The site on this MmcQ-like protein poses a problem of mixed chemistry. Lysines and arginines lie among aromatic rings, a methionine and a few acids, and much of the surface is loop, with backbone groups available for hydrogen bonding. A binder has to cover the nonpolar parts while repaying every polar group for the water it loses.

Target sequence: MDIEQVRDYCLQLPGVTEDAPYGPQMVVFRIEGKIFLHLPLEYADPRISIKLPPEEGQELRERYEAVSAAYHLNKRHWNDVLIENRFSEEQIKSWILESYRLVLNGLPKRLREKYSGA

Starting antibody Fv: VH: EVKLVESGGGLVKPGGSLKLSCAASGFTFDDYDMSWVRQTADKRLEWVASIWYPKDAEYSGSVKGRFTISRDIARNILYLQMSSLRSEDTAMYYCARSNEDYNYFLHWGQGTLVTVSS VL: DVVVTQTPLSLPVSLGDQASISCRSSEVPREYFGIHFLEWYLQKPGQSPKLLIYKVKVRFPGVPDRFSGSGSGTDFTLKISRVEAEDLGVYYCFDNSRPDKKFGGGTKLEIK

The predicted pose of the binder on its target:
């Protein structure tokens, strides 16, 4: 999966917006203003930062060299994943969707209900 | 509301030991990075140590090997075990908490004073 | 060791003045895709420090827009466009980019 495929998939998810709050080299994707994915615009060795359940994130970091704790994000929740030629497109989309759902489920109930079935 | 209360400070001789505590309330302790930051009498601030889930830690070069950060997640208590104390360790010791995504020092306690004097 | 230097050490102002505080690191702070992890804190008299700005320029929610951060490389600046009485205190920059994290020495913003 590459940067453009990640962007396209994120924008297909219900209620997702993109912006660059930290400068032109980093795009973030949000649901109800909350970030669920950081996308550095690095084309040589592309990566994403995503939220996962802490136990799953730690297991993936132990199992895969391509998965590491996020450098300047909360390391309980955030993981860096190298994406090009390391995992199937289906696997990466599944992790993106999981991150989206994790952040969505942390929203106040009235906001979550806008996206029931997502 | 987030509340952080430090205790365990006092007067100790050089080469001695002291254990600081920070009682935390108003949040789920596991979700946040926790830190110790100290302030000397001339108002300089120094980062001392940080801990995050499950028990990973970093230390400043000035205390590495002498201080140990730890926590009791069930009781919501952060600790700093100090040993081989020196006069330059004299400071007000603050407990600090991140937010859920970033590792900056968002919430601070009121501090506990440590005086190392012969 | 990285040394983080703030200038000036004391900054006397009149209310309503513009203020500028400099933070310089002896080495380029590590960056992550153009992002520097440099923060600004304010400590008012008798209080604990409070976060103002992170990632050089991002204001923490509730921080007035008269505060702005800028810089790159080794040089960073905090500006206050119109100083108010509540802005008085000691300002610290913090290089959060390395395992051995460093505060600047502080800048006291005070009335002339």
């Amino acid at each position: 999966m590459d940067i453009e495929q990640v962007r396209d998939y994120c924008l297909q998810l219900p209620g997702v917006t993109e912006d660059a709050p930290y400068g032109p080299q980093m795009v973030v994707f949000r649901i109800e203003g909350k970030i669920f994915l950081h996308l550095p615009l690095e084309y040589a060795d592309p990566r994403i930062s995503i939220k996962l359940p802490p136990e799953e994130g730690q297991e993936l970091r132990e199992r895969y060299e391509a998965v590491s704790a996020a450098y300047h994000l909360n390391k309980r929740h955030w993981n860096d994943v190298l994406i090009e030629n390391r995992f199937s497109e289906e696997q990466i989309k599944s992790w993106i969707l999981e991150s989206y759902r994790l952040v969505l489920n942390g929203l106040p109930k009235r906001l979550r209900e806008k996206y029931s079935g997502a | 509301e987030v509340k952080l209360v430090e205790s365990g400070g006092g007067l100790v001789k050089p080469g001695g030991s002291l254990k600081l505590s920070c009682a935390a309330s108003g949040f789920t302790f596991d979700d946040y990075d926790m830190s110790w930051v100290r302030q000397t009498a001339d108002k300089r601030l120094e980062w001392v140590a940080s801990i995050w889930y499950p028990k990973d830690a970093e230390y400043s070069g000035s205390v590495k090997g002498r201080f140990t950060i730890s926590r009791d997640i069930a009781r919501n208590i952060l600790y700093l075990q100090m040993s081989s104390l020196r006069s330059e360790d004299t400071a007000m010791y603050y407990c600090a908490r991140s937010n859920e995504d970033y590792n900056y020092f968002l919430h601070w306690g009121q501090g506990t004073l440590v005086t190392v004097s012969s | 060791d990285v040394v983080v230097t703030q200038t000036p050490l004391s900054l006397p102002v009149s209310l309503g003045d513009q203020a500028s505080i400099s933070c310089r690191s002896s080495e380029v702070p590590r960056e992550y895709f153009g992002i520097h992890f440099l923060e600004w804190y304010l400590q008012k008299p008798g209080q604990s420090p409070k976060l103002l700005i992170y990632k050089v320029k991002v204001r923490f929610p509730g921080v007035p827009d008269r505060f702005s951060g800028s810089g790159s490389g080794t040089d960073f600046t905090l500006k206050i466009s119109r100083v108010e009485a509540e802005d008085l205190g000691v300002y610290y920059c913090f290089d959060n980019s390395r395992p051995d994290k460093k505060f600047g020495g502080g800048t006291k913003l005070e009335i002339k």

Every structure and binding outcome here came from computation, and nothing was measured. Numbering runs sequentially along each chain rather than by an antibody scheme. Binder residues carry the label VH or VL, and unlabelled residues belong to the target. Each mutant was built on the best design so far, the incumbent, and compared with it.

VH D30T and VH Y102L, applied to the starting Fv, yielded a much looser binder in the prediction. VH Asp30 in CDR-H1 had formed a salt bridge with Arg76, while VH Tyr102 in CDR-H3 had hydrogen-bonded to Tyr22 and rested against Leu73. Threonine lacks the charge and leucine the hydroxyl, but the mutant could not be placed reliably, so neither loss could be singled out.

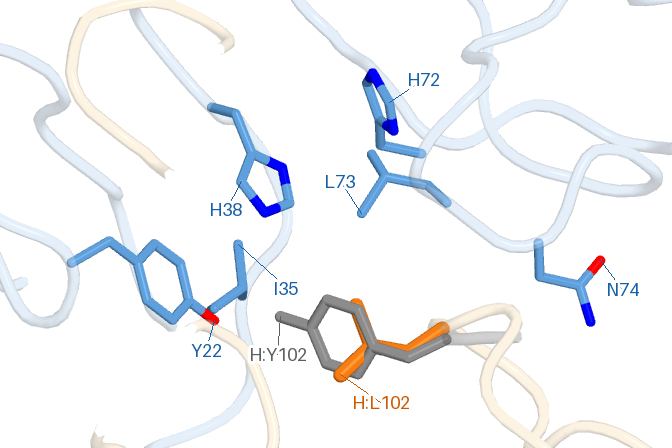
VH Y102L near Tyr22, His72 and Leu73, with the old side chain gray, the new one orange and target residues blue. Here and below, any dashes link polar atoms that lie close in one sampled model; the discussion ignores those that don't recur across predictions.

The mutant with VH Y32D and VL K55N was predicted to perform worse than the incumbent. VH Tyr32 had only grazed Asn74, and its replacement only grazed Lys34. In CDR-L2, VL Lys55 had lain against Tyr22, whereas the shorter asparagine hydrogen-bonded to that residue's backbone. The binder also sat differently on the target, so local contacts told only part of the story.

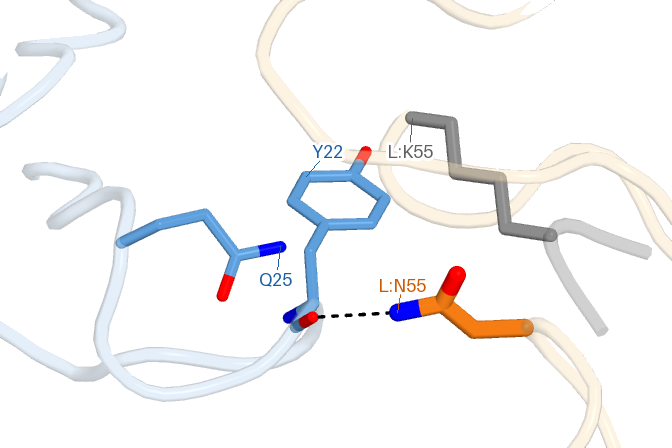
VL K55N beside Tyr22 and Gln25.

With VL I35Y and VL S97F, predicted binding went down sharply. VL Ile35 in CDR-L1 had nestled against Tyr22 and Met26, and VL Ser97 in CDR-L3 had sat at the edge of Tyr71 and His72. Either new ring may have been too bulky, though no dependable model of the complex emerged to show it.

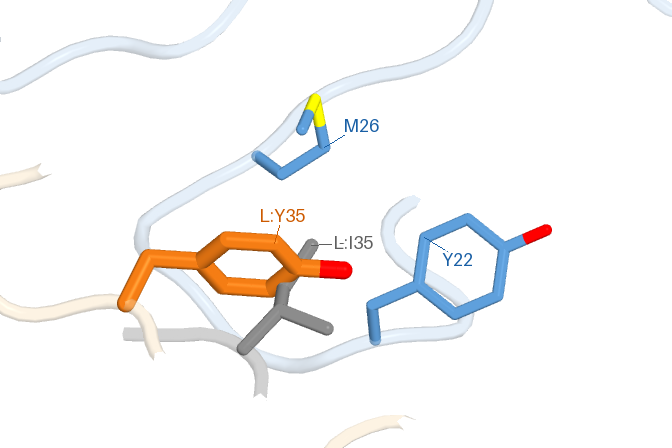
VL I35Y with Tyr22 and Met26.

Once VH Y53S and VL Y32W were introduced, the Fv was modelled as a weaker binder. VH Tyr53 in CDR-H2 had leaned on Arg76, which serine hardly reached. Tryptophan at VL 32 kept the contact with Met26 and added His38 and His72, but lost the tyrosine's hydrogen bond to Asp80. The salt bridge from VH Asp31 to Arg76 also disappeared.

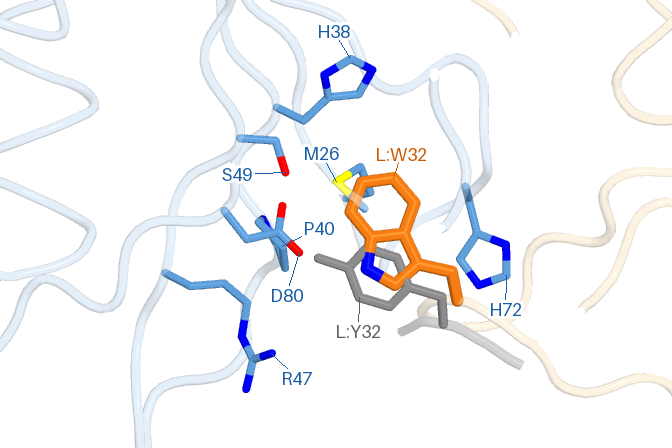
VL Y32W among Met26, His38, His72 and Asp80.

VH Y53D, applied alone, yielded a tighter predicted binder. Where the tyrosine had simply lain against Arg76, aspartate formed salt bridges with both Arg61 and Arg76 and touched Gln58. Neighbouring arginines plausibly suit a carboxylate better than a neutral ring or the serine tried earlier. VH Asp33 also engaged Asn74 and the Lys75 backbone, although VH Asp31 lost its bridge to Arg76. This mutant became the incumbent.

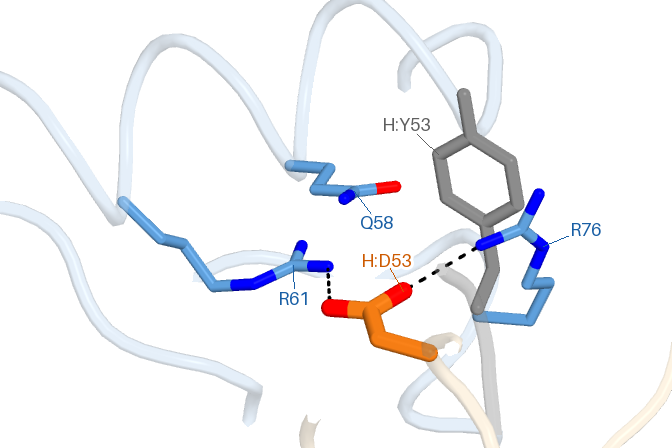
VH Y53D with Gln58, Arg61 and Arg76, the old binder laid onto the new pose.

The mutant carrying VH D101E and VL S97I performed far worse than the incumbent in the calculation. VH Asp101 in CDR-H3 had bridged to Lys34 and Lys51 and hydrogen-bonded to Trp78. Glutamate kept only the backbone hydrogen bond with Asn74, while isoleucine at VL 97 retained its backbone bond to Tyr71 and added nonpolar contact there. The likelier culprit was therefore the extra methylene at VH 101, which could carry the same charge out of register with its partners.

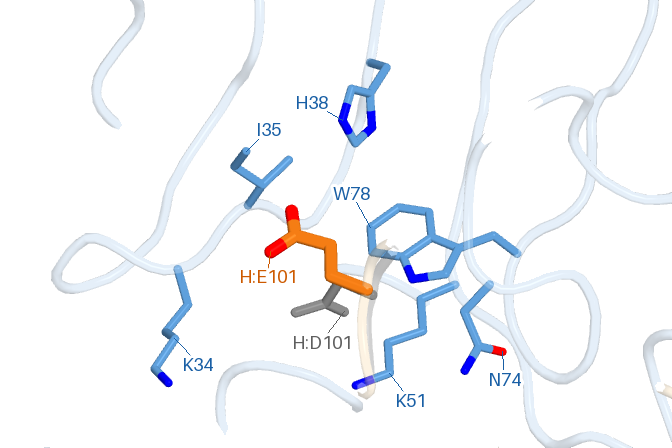
VH D101E near Lys34, Lys51, Asn74 and Trp78.

When VH D101Q and VL Y32R were made, expected binding fell steeply. Glutamine both lengthened VH 101 and removed the charge that had paired with the lysines. Arginine put a cation where VL Tyr32 had contacted Met26, Tyr71 and His72 in the incumbent. The mutant's placement was too uncertain to interpret, but the outcome was consistent with a preference for aspartate at VH 101.

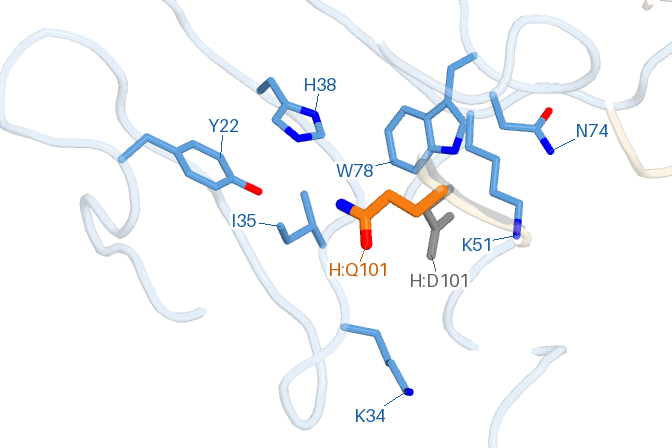
VH D101Q with Lys34, Lys51 and Trp78.

Once VL F33N was introduced, the Fv became a weaker binder by prediction. VL Phe33 in CDR-L1 had spread across Pro40, Glu42 and Arg47. Asparagine instead hydrogen-bonded to the Glu42 backbone and touched Tyr43. Since this edit stood alone, the loss belonged to it, and it suggested that a new hydrogen bond was poor payment for a well-seated nonpolar ring.

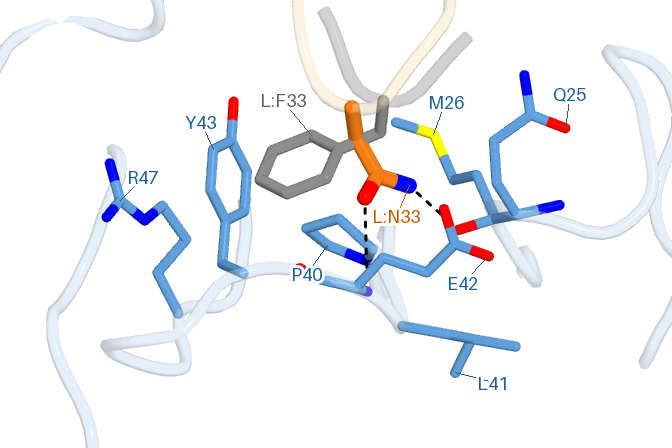
VL F33N beside Pro40, Glu42, Tyr43 and Arg47.

VL F33N together with VL I35M also yielded a looser modelled binder. Methionine preserved the isoleucine's contacts with Tyr22 and Met26, while asparagine engaged Glu42 but again left Pro40 and Arg47. VL Lys101 also came near the like charge of Lys75. The more flexible side chain at VL 35 did not rescue the missing ring.

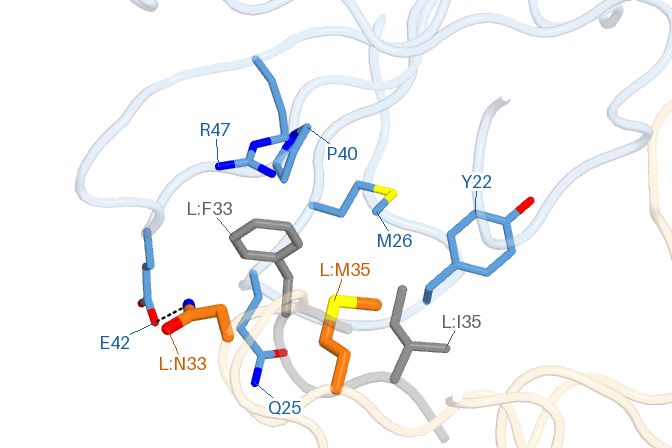
VL F33N and VL I35M with Tyr22, Met26, Pro40 and Glu42.

The VH D33E and VL F33Y mutant was computed to perform worse than the incumbent. VH Asp33 in CDR-H1 had fitted against Asn74 and Lys75 and hydrogen-bonded to the backbone of Lys75 and Arg76, whereas glutamate merely brushed Asn74. Tyrosine at VL 33 held Pro40 and Glu42, exchanging Arg47 for Gln25 and Met26. The longer acid looked the more damaging edit, although the pair was never separated.

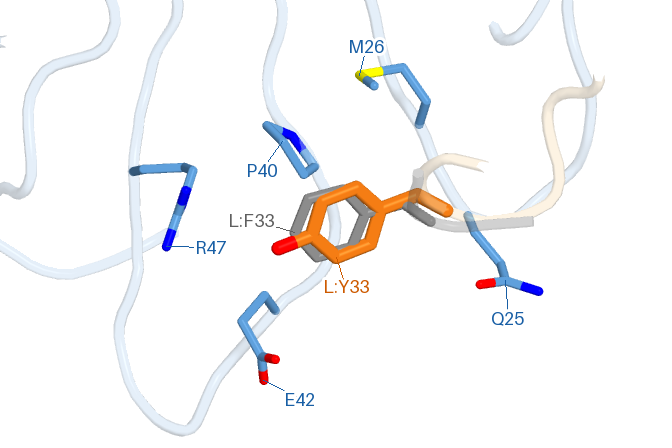
VL F33Y among Gln25, Met26, Pro40, Glu42 and Arg47.

With VH N99Q and VL S97Y, predicted binding went down. Glutamine in CDR-H3 kept the backbone hydrogen bond to Asn74, but neighbouring VH Ser98 lost its own bond to that residue. Tyrosine at VL 97 lay against Tyr71 and gave up the serine's backbone bond to it. Those lost bonds may have outweighed a new salt bridge between VH Glu100 and Lys51.

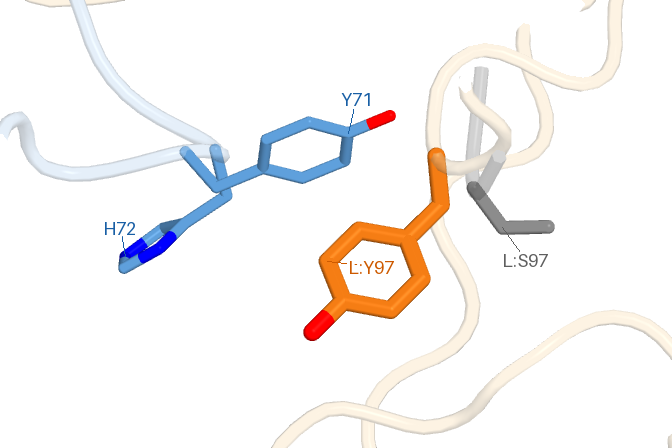
VL S97Y next to Tyr71 and His72.

After VL R30G and VL Y32Q, the Fv was expected to bind more weakly. VL Arg30 had scarcely reached Tyr71, and glycine made no lasting contact. Glutamine at VL 32 kept Tyr71 and gained a backbone hydrogen bond to Tyr43, but abandoned Met26 and His72. Less aromatic cover and a more flexible CDR-L1 were both plausible costs, despite new salt bridges from CDR-H2.

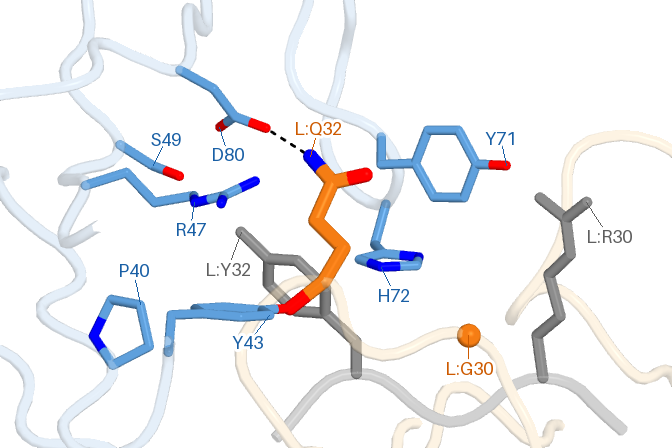
VL Y32Q and VL R30G near Tyr43, Tyr71 and His72.

VH P54E and VL F37L yielded a binder predicted to be about equivalent to the incumbent. VH Pro54 had been marginal to Gln58 and Arg76, and glutamate found no stable partner. Leucine in CDR-L1 kept the phenylalanine's contact with His72 and added Tyr71. Arg61 exchanged VH Asp53 for VH Asp56 as its salt-bridge partner. Gains and losses apparently balanced, and the edits were not kept.

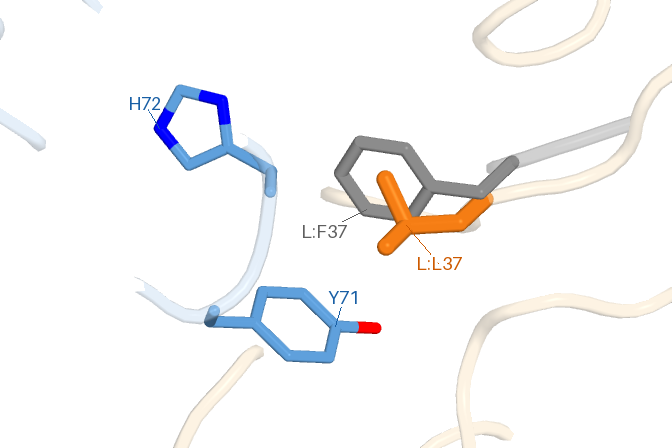
VL F37L against Tyr71 and His72.

The mutant with VH Y102E and VL F37Y was predicted to perform better than the incumbent. Glutamate gave up the hydrogen bond to Tyr22 and close contact with Leu73, and only skimmed the target. Tyrosine at VL 37 lay on His72 much as phenylalanine had. Neither local change explained the gain, but elsewhere VH Asp33 formed a salt bridge with Lys75 and VH Glu58 reached Tyr71, suggesting that the interface had resettled. Both edits were carried forward.

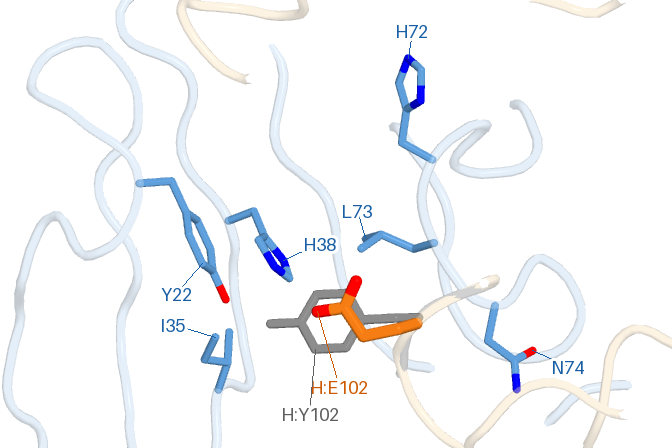
VH Y102E near Tyr22, His72, Leu73 and Asn74.

When VH D33P and VL Y37H were made, modelled binding dropped greatly. Proline still touched Asn74 but lost the aspartate's salt bridge to Lys75 and its hydrogen bonds to the target backbone. VH Trp52 also shifted from Lys75 and Arg76 to Leu73 and Asn74. Histidine at VL 37 stayed against His72 and added a hydrogen bond, so suspicion fell mainly on the proline, which has no polar side chain and restricts the backbone.

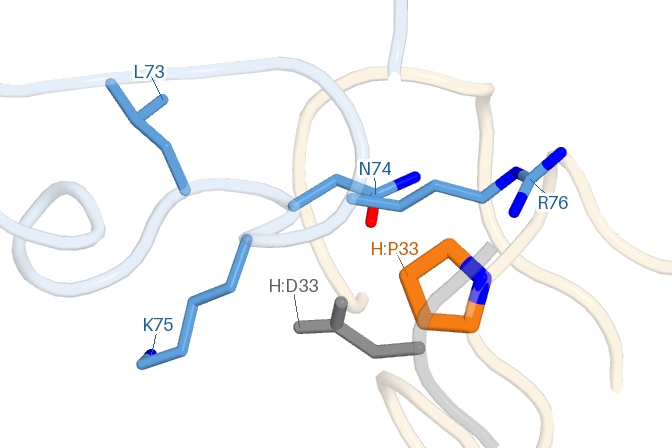
VH D33P beside Asn74, Lys75 and Arg76.

Once VH D31Y and VL K57S were introduced, the Fv became a tighter predicted binder. Tyrosine in CDR-H1 kept the backbone hydrogen bond to Asn74 and lay against both Pro54 and His77, giving up the aspartate's hydrogen bond to the latter. VH Asp33 gained a backbone bond to Asn74. The aspartate at VH 31 had already lost its bridge to Arg76, so a ring probably made better use of the space. VL 57 had no regular target contact before or after, though an indirect effect remained possible. Both edits entered the incumbent.

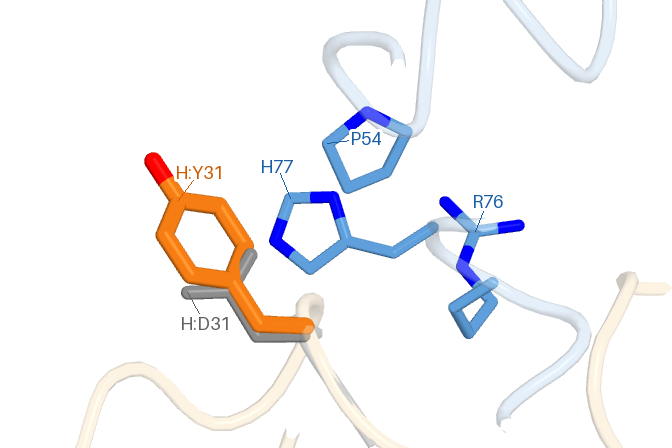
VH D31Y with Pro54, Arg76 and His77.

VH Y31D and VL F33N yielded a far looser binder in the prediction. The restored aspartate regained its hydrogen bond to His77 but left Pro54, while asparagine traded the phenylalanine's contacts with Gln25, Pro40 and Glu42 for Tyr43. VL Tyr32 also came away from Met26. Because VL F33N had been unfavourable alone, this result supported the value of VH Tyr31 without isolating it.

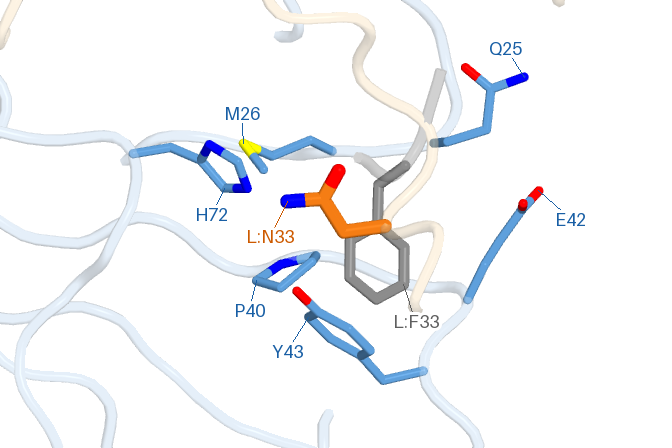
VL F33N near Gln25, Pro40, Glu42 and Tyr43.

The best design overall carried VH D31Y, VH Y53D, VH Y102E, VL F37Y and VL K57S. It was predicted to bind far better than the starting Fv, with a confidently modelled interface.

Final design: VH: EVKLVESGGGLVKPGGSLKLSCAASGFTFDYYDMSWVRQTADKRLEWVASIWDPKDAEYSGSVKGRFTISRDIARNILYLQMSSLRSEDTAMYYCARSNEDENYFLHWGQGTLVTVSS VL: DVVVTQTPLSLPVSLGDQASISCRSSEVPREYFGIHYLEWYLQKPGQSPKLLIYKVSVRFPGVPDRFSGSGSGTDFTLKISRVEAEDLGVYYCFDNSRPDKKFGGGTKLEIK

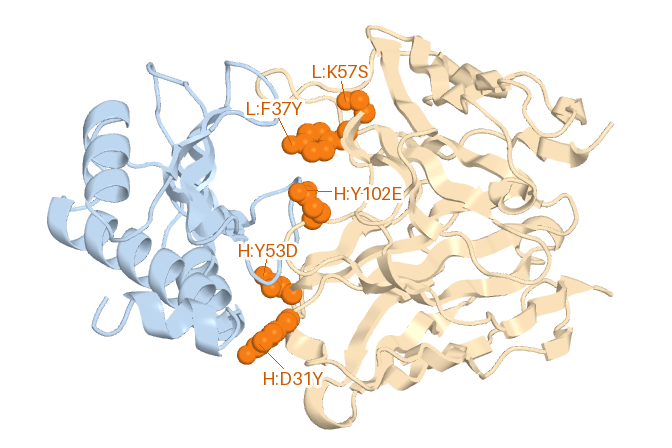
The whole final complex, with the target pale blue, the binder pale orange and side chains that differ from the start as orange spheres.

The predictions favored short acids facing the target's basic residues: VH Asp53 at Arg61 and Arg76, VH Asp33 at Lys75, and VH Asp101 at Lys51 and Trp78. VH Asp30 and VH Glu100 added salt bridges to Arg76 and Lys51, while backbone hydrogen bonds from CDR-H1 and CDR-H3 converged on Asn74.

Around that polar core, the models favored rings and nonpolar surface: VH Tyr31 on Pro54 and His77, VH Trp52 along Lys75 and Arg76, VL Tyr32 and VL Ile35 on Met26, VL Phe33 over Pro40 and Glu42, and VL Tyr37 on His72. Leucine appeared tolerable at VL 37, and VH 102 did not need its ring.

The clearest edit to avoid was asparagine at VL 33. On the weaker evidence of paired edits, the predictions also disfavored lengthening or neutralizing the aspartates at VH 33 and VH 101, replacing VL Tyr32, and enlarging VL Ser97. Charge appeared to help where its reach matched the partner, and rings where there was a surface to cover.